A binder for this site had to cover exposed strands where small hydrophobic and polar side chains mingle, while also accommodating the charged loops beside them. The target was a thioesterase domain-containing protein from Alphaproteobacteria, and the binder a 92-residue helical minibinder. All structures and binding outcomes here were computed, not measured.

Target sequence: MTKALPEADQQATGQDETGPSQSDQTFQIEDPGVQQLVGYKTTIDRQDGSCVVILDLQPPHLNRHGILHGGIVATLLDVVCGNTASQFFDRENHAALVTVSLTLSYVAAVRKGRITATARVTGGGASIAHLFGELHDDEGRLLATATGVFKRIRK

Starting binder: GLEAVLAMSPIDLFTFLIRLKAKSDDPETRREVRRVIRVARRARRAFERAVAERGLDPEDPRVKRARARLPQRPEVRRAIERALRAAEEAAQ

Predicted starting complex, target first:
């Protein structure tokens, strides 16, 4: 069964690809407060406004049982849903908004590795947006979901 | 393309797939991405079981290299091909 080990590798490495390095089609959100405190990275696709939030887990993110704190989960899902809503309201200016509600379901525990949050708009108009967010581990396992409501504010 | 995706680390691959699913309203694309995740996870679990059964050190550089190449296994490659094709067709 067990030819999983690579000593007889005969494959050539791919070399004419740019998929993972398409950073010219994304931009990063800079937030010196909570972003610096928690350590996540936020990127937004310039073409469609989709947002991804990534966090590489470190010991301060874990509770006393070695499991990711639910508050960190909530922070990541609030950030990803909010930035997605900001892009939904105004692609060019990244609208200012406030969180009206955020309801989370915690699905599975995680102890280490990279976690990734994404979101999509499920409804909305000029002033109110409804978002659904998901958090996954680095094997694609669902860790948590969120339903959020965000209100655009004037700037 | 396919070769760029196959060259990704497993962690980068999952991030890419999760982003692709999140961006798509096409049910077939979403279904195919979920299938890639399942196939890749099964391959990873079979690999880790084989490492354990053989008493190999998980931190051995050769084991690490083999783990990094799991996305290139035929069953995973085929699943990735289907997902990318579904996404491309939905974009037309």
């Amino acid at each position: 069964m067990t030819k999983a080990l690579p000593e007889a590798d005969q494959q050539a490495t791919g070399q004419d690809e740019t998929g993972p390095s398409q950073s010219d089609q994304t931009f990063q959100i800079e937030d010196p407060g909570v972003q610096q405190l928690v350590g996540y990275k936020t990127t937004i696709d310039r073409q469609d406004g989709s947002c991804v939030v990534i966090l590489d887990l470190q010991p301060p993110h874990l509770n006393r049982h070695g499991i990711l704190h639910g508050g960190i989960v909530a922070t990541l899902l609030d950030v990803v849903c909010g930035n997605t809503a900001s892009q939904f309201f105004d692609r060019e200016n990244h609208a200012a908004l406030v969180t009206v509600s955020l309801t989370l379901s915690y699905v599975a525990a995680v102890r280490k590795g990279r976690i990734t949050a994404t979101a999509r708009v499920t409804g909305g108009g000029a002033s109110i947006a409804h978002l659904f967010g998901e958090l996954h581990d680095d094997e694609g396992r669902l860790l948590a979901t969120a339903t959020g409501v965000f209100k655009r504010i004037r700037k | 393309g396919l070769e760029a995706v196959l060259a990704m680390s497993p962690i980068d691959l999952f991030t890419f797939l999760i982003r692709l699913k999140a961006k798509s309203d096409d049910p077939e694309t979403r279904r195919e991405v979920r299938r890639v995740i399942r196939v890749a996870r099964r391959a990873r679990r079979a690999f880790e079981r084989a490492v354990a059964e053989r008493g190999l050190d998980p931190e051995d550089p050769r084991v690490k290299r083999a783990r990094a190449r799991l996305p290139q296994r035929p069953e995973v490659r085929r699943a990735i091909e289907r997902a990318l094709r579904a996404a491309e067709e939905a974009a037309q």

Residues belong to the binder unless marked as the target's.

## Mutant 1: R65E

R65, on helix 4, had no stable partner on the target. Checked in silico, R65E looked like a wash, and the starting design stayed. The pose shifted, but glutamate found no partner either, probably explaining why reversing the charge mattered so little.

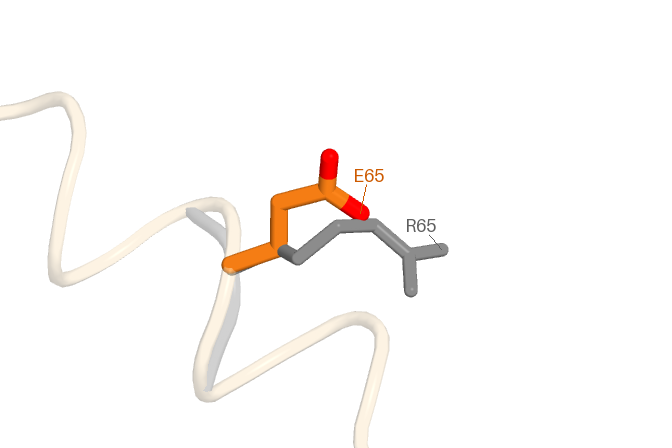
R65E, with the old side chain gray and the new orange; target residues, blue in close-ups, are too distant to appear. Only one of the repeated predictions is pictured each time, with dashes for its possible hydrogen bonds; the description keeps to bonds found in a majority of the models.

## Mutant 2: E3S+A22M+I37L+R44G

A22 sat against target T118, I37 met target G140, and R44 paired with target E139; E3 had no lasting contact. Modelling suggested these mutations might make the binder far less potent. No reliable pose emerged. Methionine may have crowded alanine's spot, though its effect was not isolated.

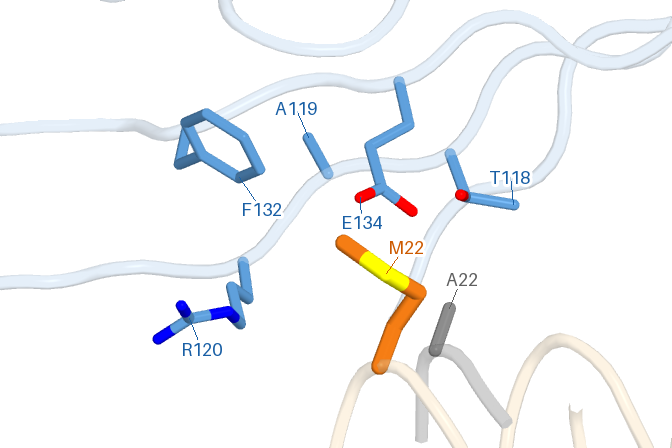
A22M near target T118, R120 and E134.

## Mutant 3: I18T

I18, on helix 2, rested against target H136. I18T was expected to weaken the complex. The mutant could not be placed confidently; smaller, more polar threonine probably covered the histidine less well.

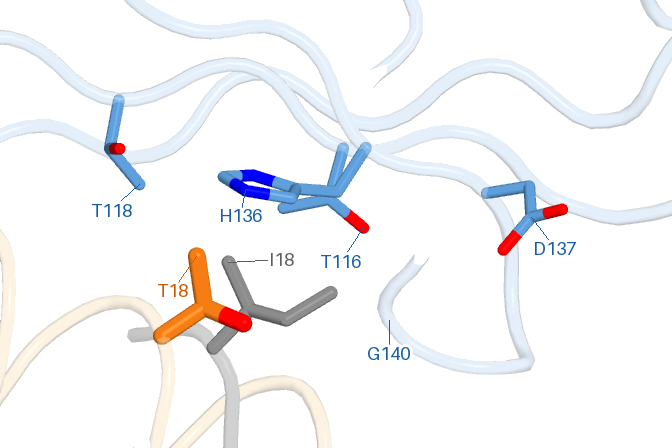
I18T near target T116, H136 and G140.

## Mutant 4: F14D+T15I+K21H+F47R

F14 lay across the target's D138–G140 loop, T15 grazed target I54, R114 and T116, and K21 paired with target E134. F47 had no steady partner. In silico, this looked like a large downgrade. The pose was uncertain, but replacing an aromatic ring with a negative charge beside an acidic loop was one plausible cause.

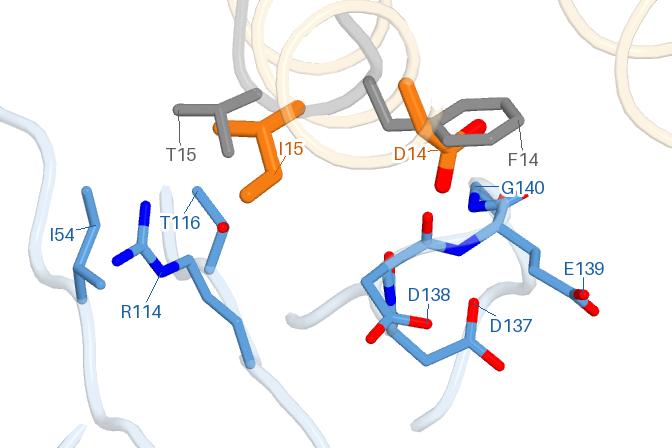
F14D+T15I near target R114, T116, D138 and E139.

## Mutant 5: I11D+R19W+A22D+R44N

I11 touched target R114 and D138, while R19 hydrogen-bonded to target T43 and leaned on target V52. A22 and R44 met target T118 and E139, respectively. The combination was predicted to render the binder less potent. It yielded no trustworthy pose; the new aspartates may have been costly to strip of water at former packing positions.

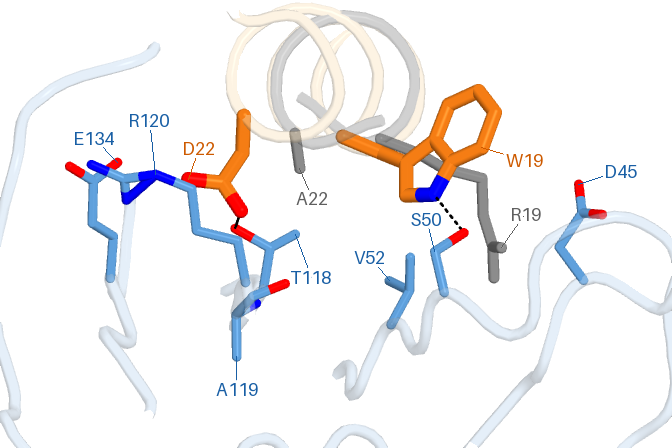
R19W+A22D near target D45, V52 and T118.

## Mutant 6: I18D

I18D put a charge in place of the isoleucine against target H136. It was expected to weaken the complex greatly, and gave no dependable pose. Aspartate fared worse than threonine, suggesting that this spot needed a nonpolar side chain.

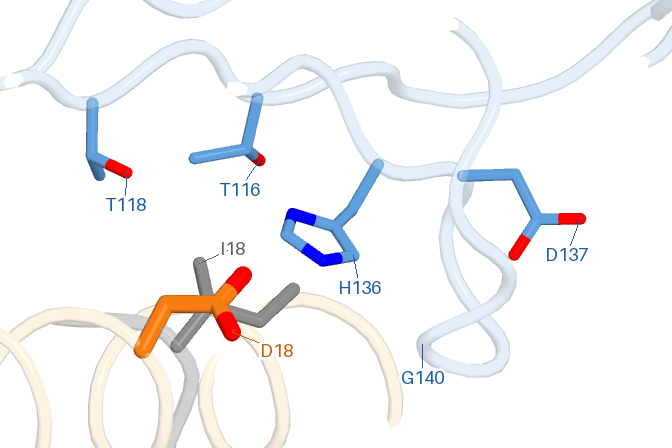
I18D near target T116, H136 and D137.

## Mutant 7: R44N

R44N removed the arginine on helix 3 that formed a salt bridge with target E139. The computed result was about even, and the mutation was not kept. In a shifted pose, asparagine only brushed that glutamate, so the bridge seemed dispensable in the starting design.

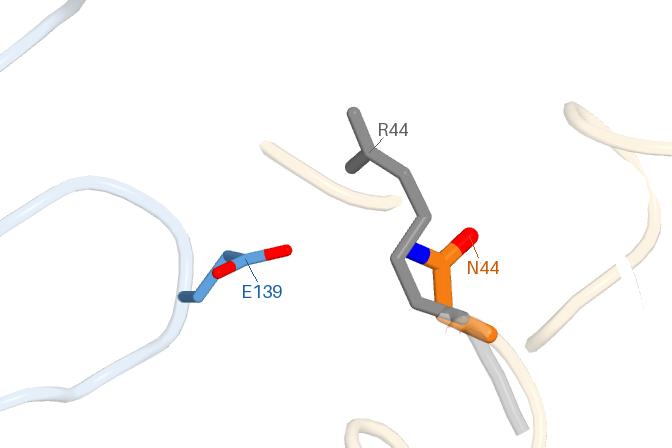
R44N beside target E139.

## Mutant 8: A66L

A66, on helix 4, just reached target P6. Modelling suggested A66L might leave the binder about equally potent, so the starting design remained the best so far. Leucine held no steady contact. The pose shifted and added contacts elsewhere, with target S50 and E139, without evident benefit.

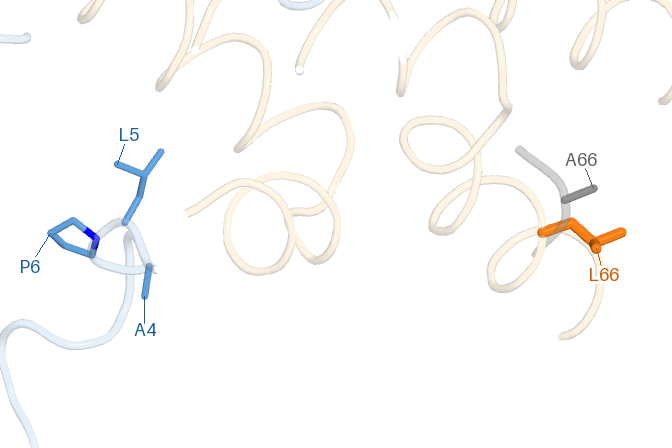
A66L near target A4, L5 and P6.

## Mutant 9: R19W

R19W alone replaced the helix 2 arginine that met target T43 and V52. It was expected to strengthen the complex greatly, and became the best design so far.

Tryptophan spread across target T43, I44, D45, S50, C51 and V52, hydrogen-bonding to the serine. Its broad, rigid ring probably suited these strands by covering them while still offering a hydrogen-bond donor. As the pose shifted, T15 and I18 engaged target T116, while I37 left target G140. In mutant 5, the accompanying mutations had apparently outweighed this benefit.

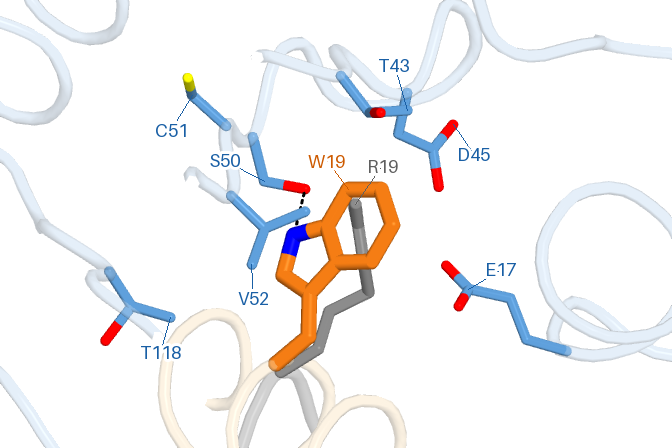
R19W near target T43, D45, S50 and V52.

## Mutant 10: A4S+K23R+R44N+R45N

In the R19W design, K23 formed salt bridges with target D45 and D48, R44 with target D138, and R45 with target E139; A4 had no partner. Checked in silico, the mutant looked like a major downgrade.

The binder docked differently: R23 reached the backbone of target D138, N44 met target R120 and V121, and N45 touched target F88. Losing charge pairs on both sides of the site may have undone the original orientation.

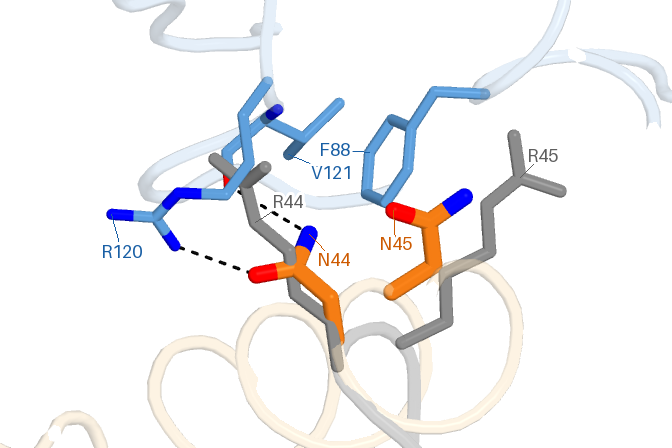
R44N+R45N near target F88, R120 and V121.

## Mutant 11: A4E+A22G+R41M+R44Y

A22 touched target T118, and R41 and R44 hydrogen-bonded to the backbone of the target's acidic loop; A4 made no steady contact. These mutations were predicted to leave the binder far less potent. No convincing pose was found. Glycine may have loosened helix 2, while losing both arginines probably reduced attraction to the loop.

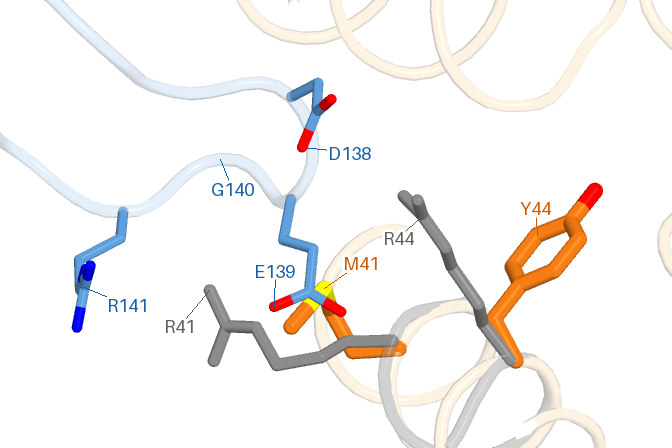
R41M+R44Y near target D138, E139 and R141.

## Mutant 12: I11V

I11, early in helix 2, lay against target R114 and D138. I11V was expected to strengthen the complex, and joined R19W in the best design so far. Valine kept only the contact with target R114, and the pose shifted. A smaller nonpolar side chain may have let the helix settle better, though the contacts alone did not explain the gain.

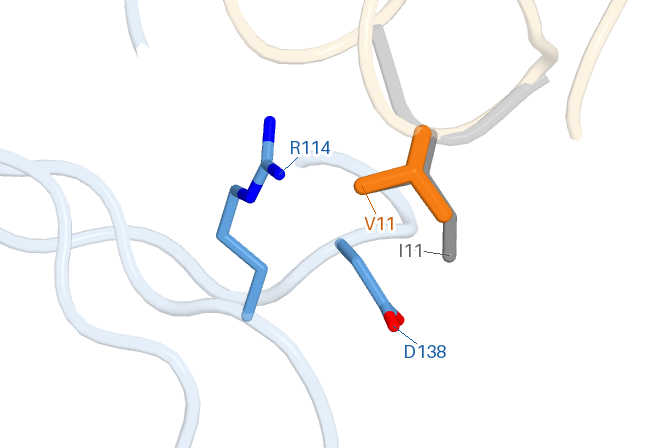
I11V beside target R114 and D138.

## Mutant 13: A7G+M8L+P10I+A50E

None of these residues, around the turn into helix 2 and on helix 3, touched the target consistently. In silico, the set looked like an upgrade, and all four mutations were carried forward. Only L8 reached the target, grazing its A8, while T15 gained a hydrogen bond to target R114. A reshaped turn may have helped, but no single mutation could be credited.

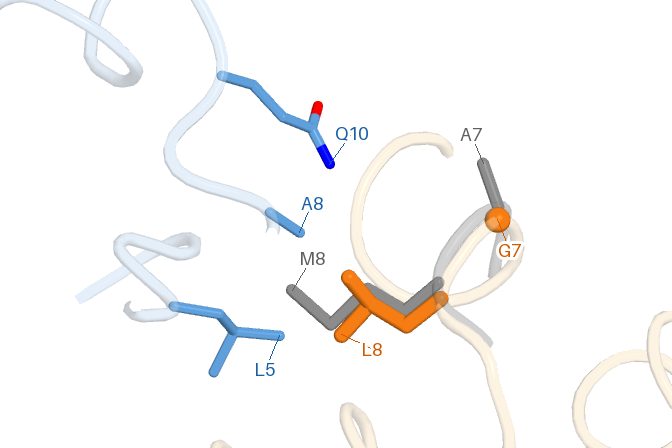
M8L+A7G near target L5, A8 and Q10.

## Mutant 14: F14Y+T15V+W19M+L20F

F14 covered target D138 and E139, T15 hydrogen-bonded to target R114 and T116, and W19 spanned the strands; L20 had no stable partner. Modelling suggested the set might render the binder far less potent. No pose was reliable. Losing threonine's hydroxyl and tryptophan's ring were plausible causes.

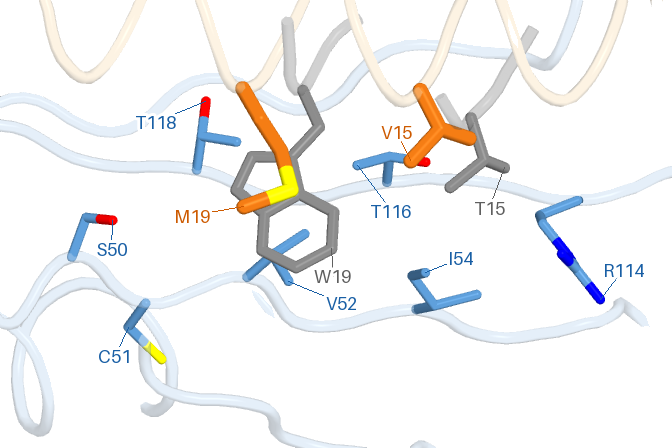
W19M+T15V near target S50, V52, R114 and T116.

## Mutant 15: F14S

F14S removed the ring lying on target D138 and E139, and was expected to weaken the complex. Serine touched target D138 and hydrogen-bonded to its backbone, but T15 lost its bond to target R114 and I18 its contact with target G140. The new bond apparently could not repay the lost packing.

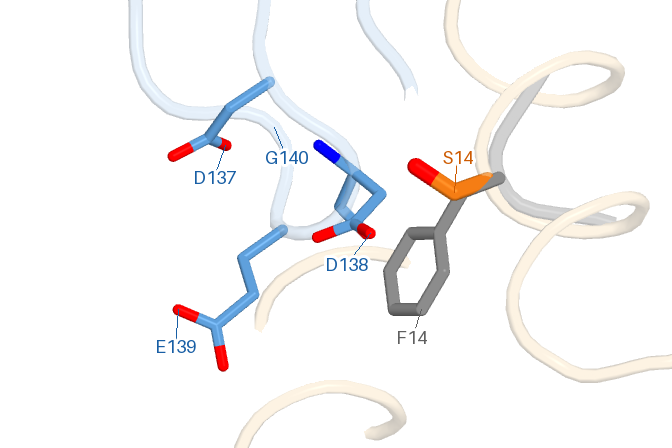
F14S beside target D137, D138, E139 and G140.

## Mutant 16: L8K+W19K+K23Y+R41K

L8 grazed target A8, W19 covered the strands, K23 paired with target D45 and D48, and R41 bonded to the backbone of target E139. Checked in silico, this looked like a downgrade.

The pose shifted. K19 took over the bridge to target D45, Y23 met target S50, C51, T118 and A119, K41 lacked the backbone bond, and K8 had no partner. These contacts, and new ones to target R120, probably could not replace tryptophan's broad coverage, though the mutations were not separated.

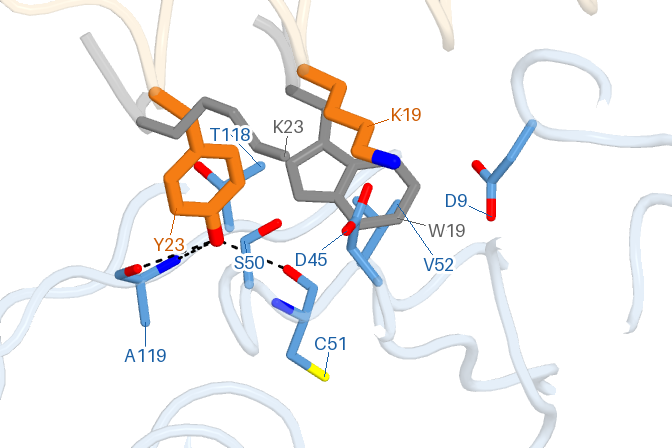
W19K+K23Y near target D45, S50, V52 and T118.

## The final design

The best design overall was mutant 13, carrying A7G+M8L+P10I+I11V+R19W+A50E. It was predicted to bind far better than the start, with a confidently modelled interface.

Final sequence: GLEAVLGLSIVDLFTFLIWLKAKSDDPETRREVRRVIRVARRARRAFEREVAERGLDPEDPRVKRARARLPQRPEVRRAIERALRAAEEAAQ

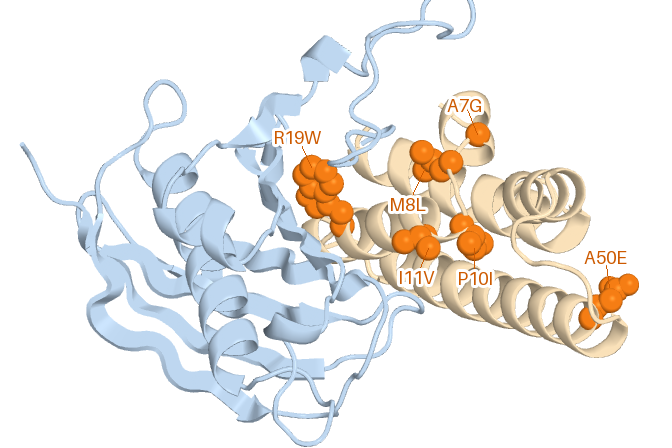
The final complex, with the target pale blue, the binder pale orange and side chains that differ from the start as orange spheres.

## What this target wanted

The predictions favored an interface carried by helix 2, above all by tryptophan at 19 across the target's strands. They also favored valine at 11, phenylalanine at 14 and nonpolar isoleucine at 18. Threonine's hydroxyl at 15 and a compact alanine at 22 seemed useful, though both were changed only in combinations.

Around this core, the favored design matched charges: D12 with target R114, K23 with target D45 and D48, and arginines at 41, 44 and 45 with the target's D138–E139 loop. R44 alone was expendable at the start. The predictions argued against small polar or acidic residues at 14 and 18, and against combinations that removed W19 or several loop-facing arginines.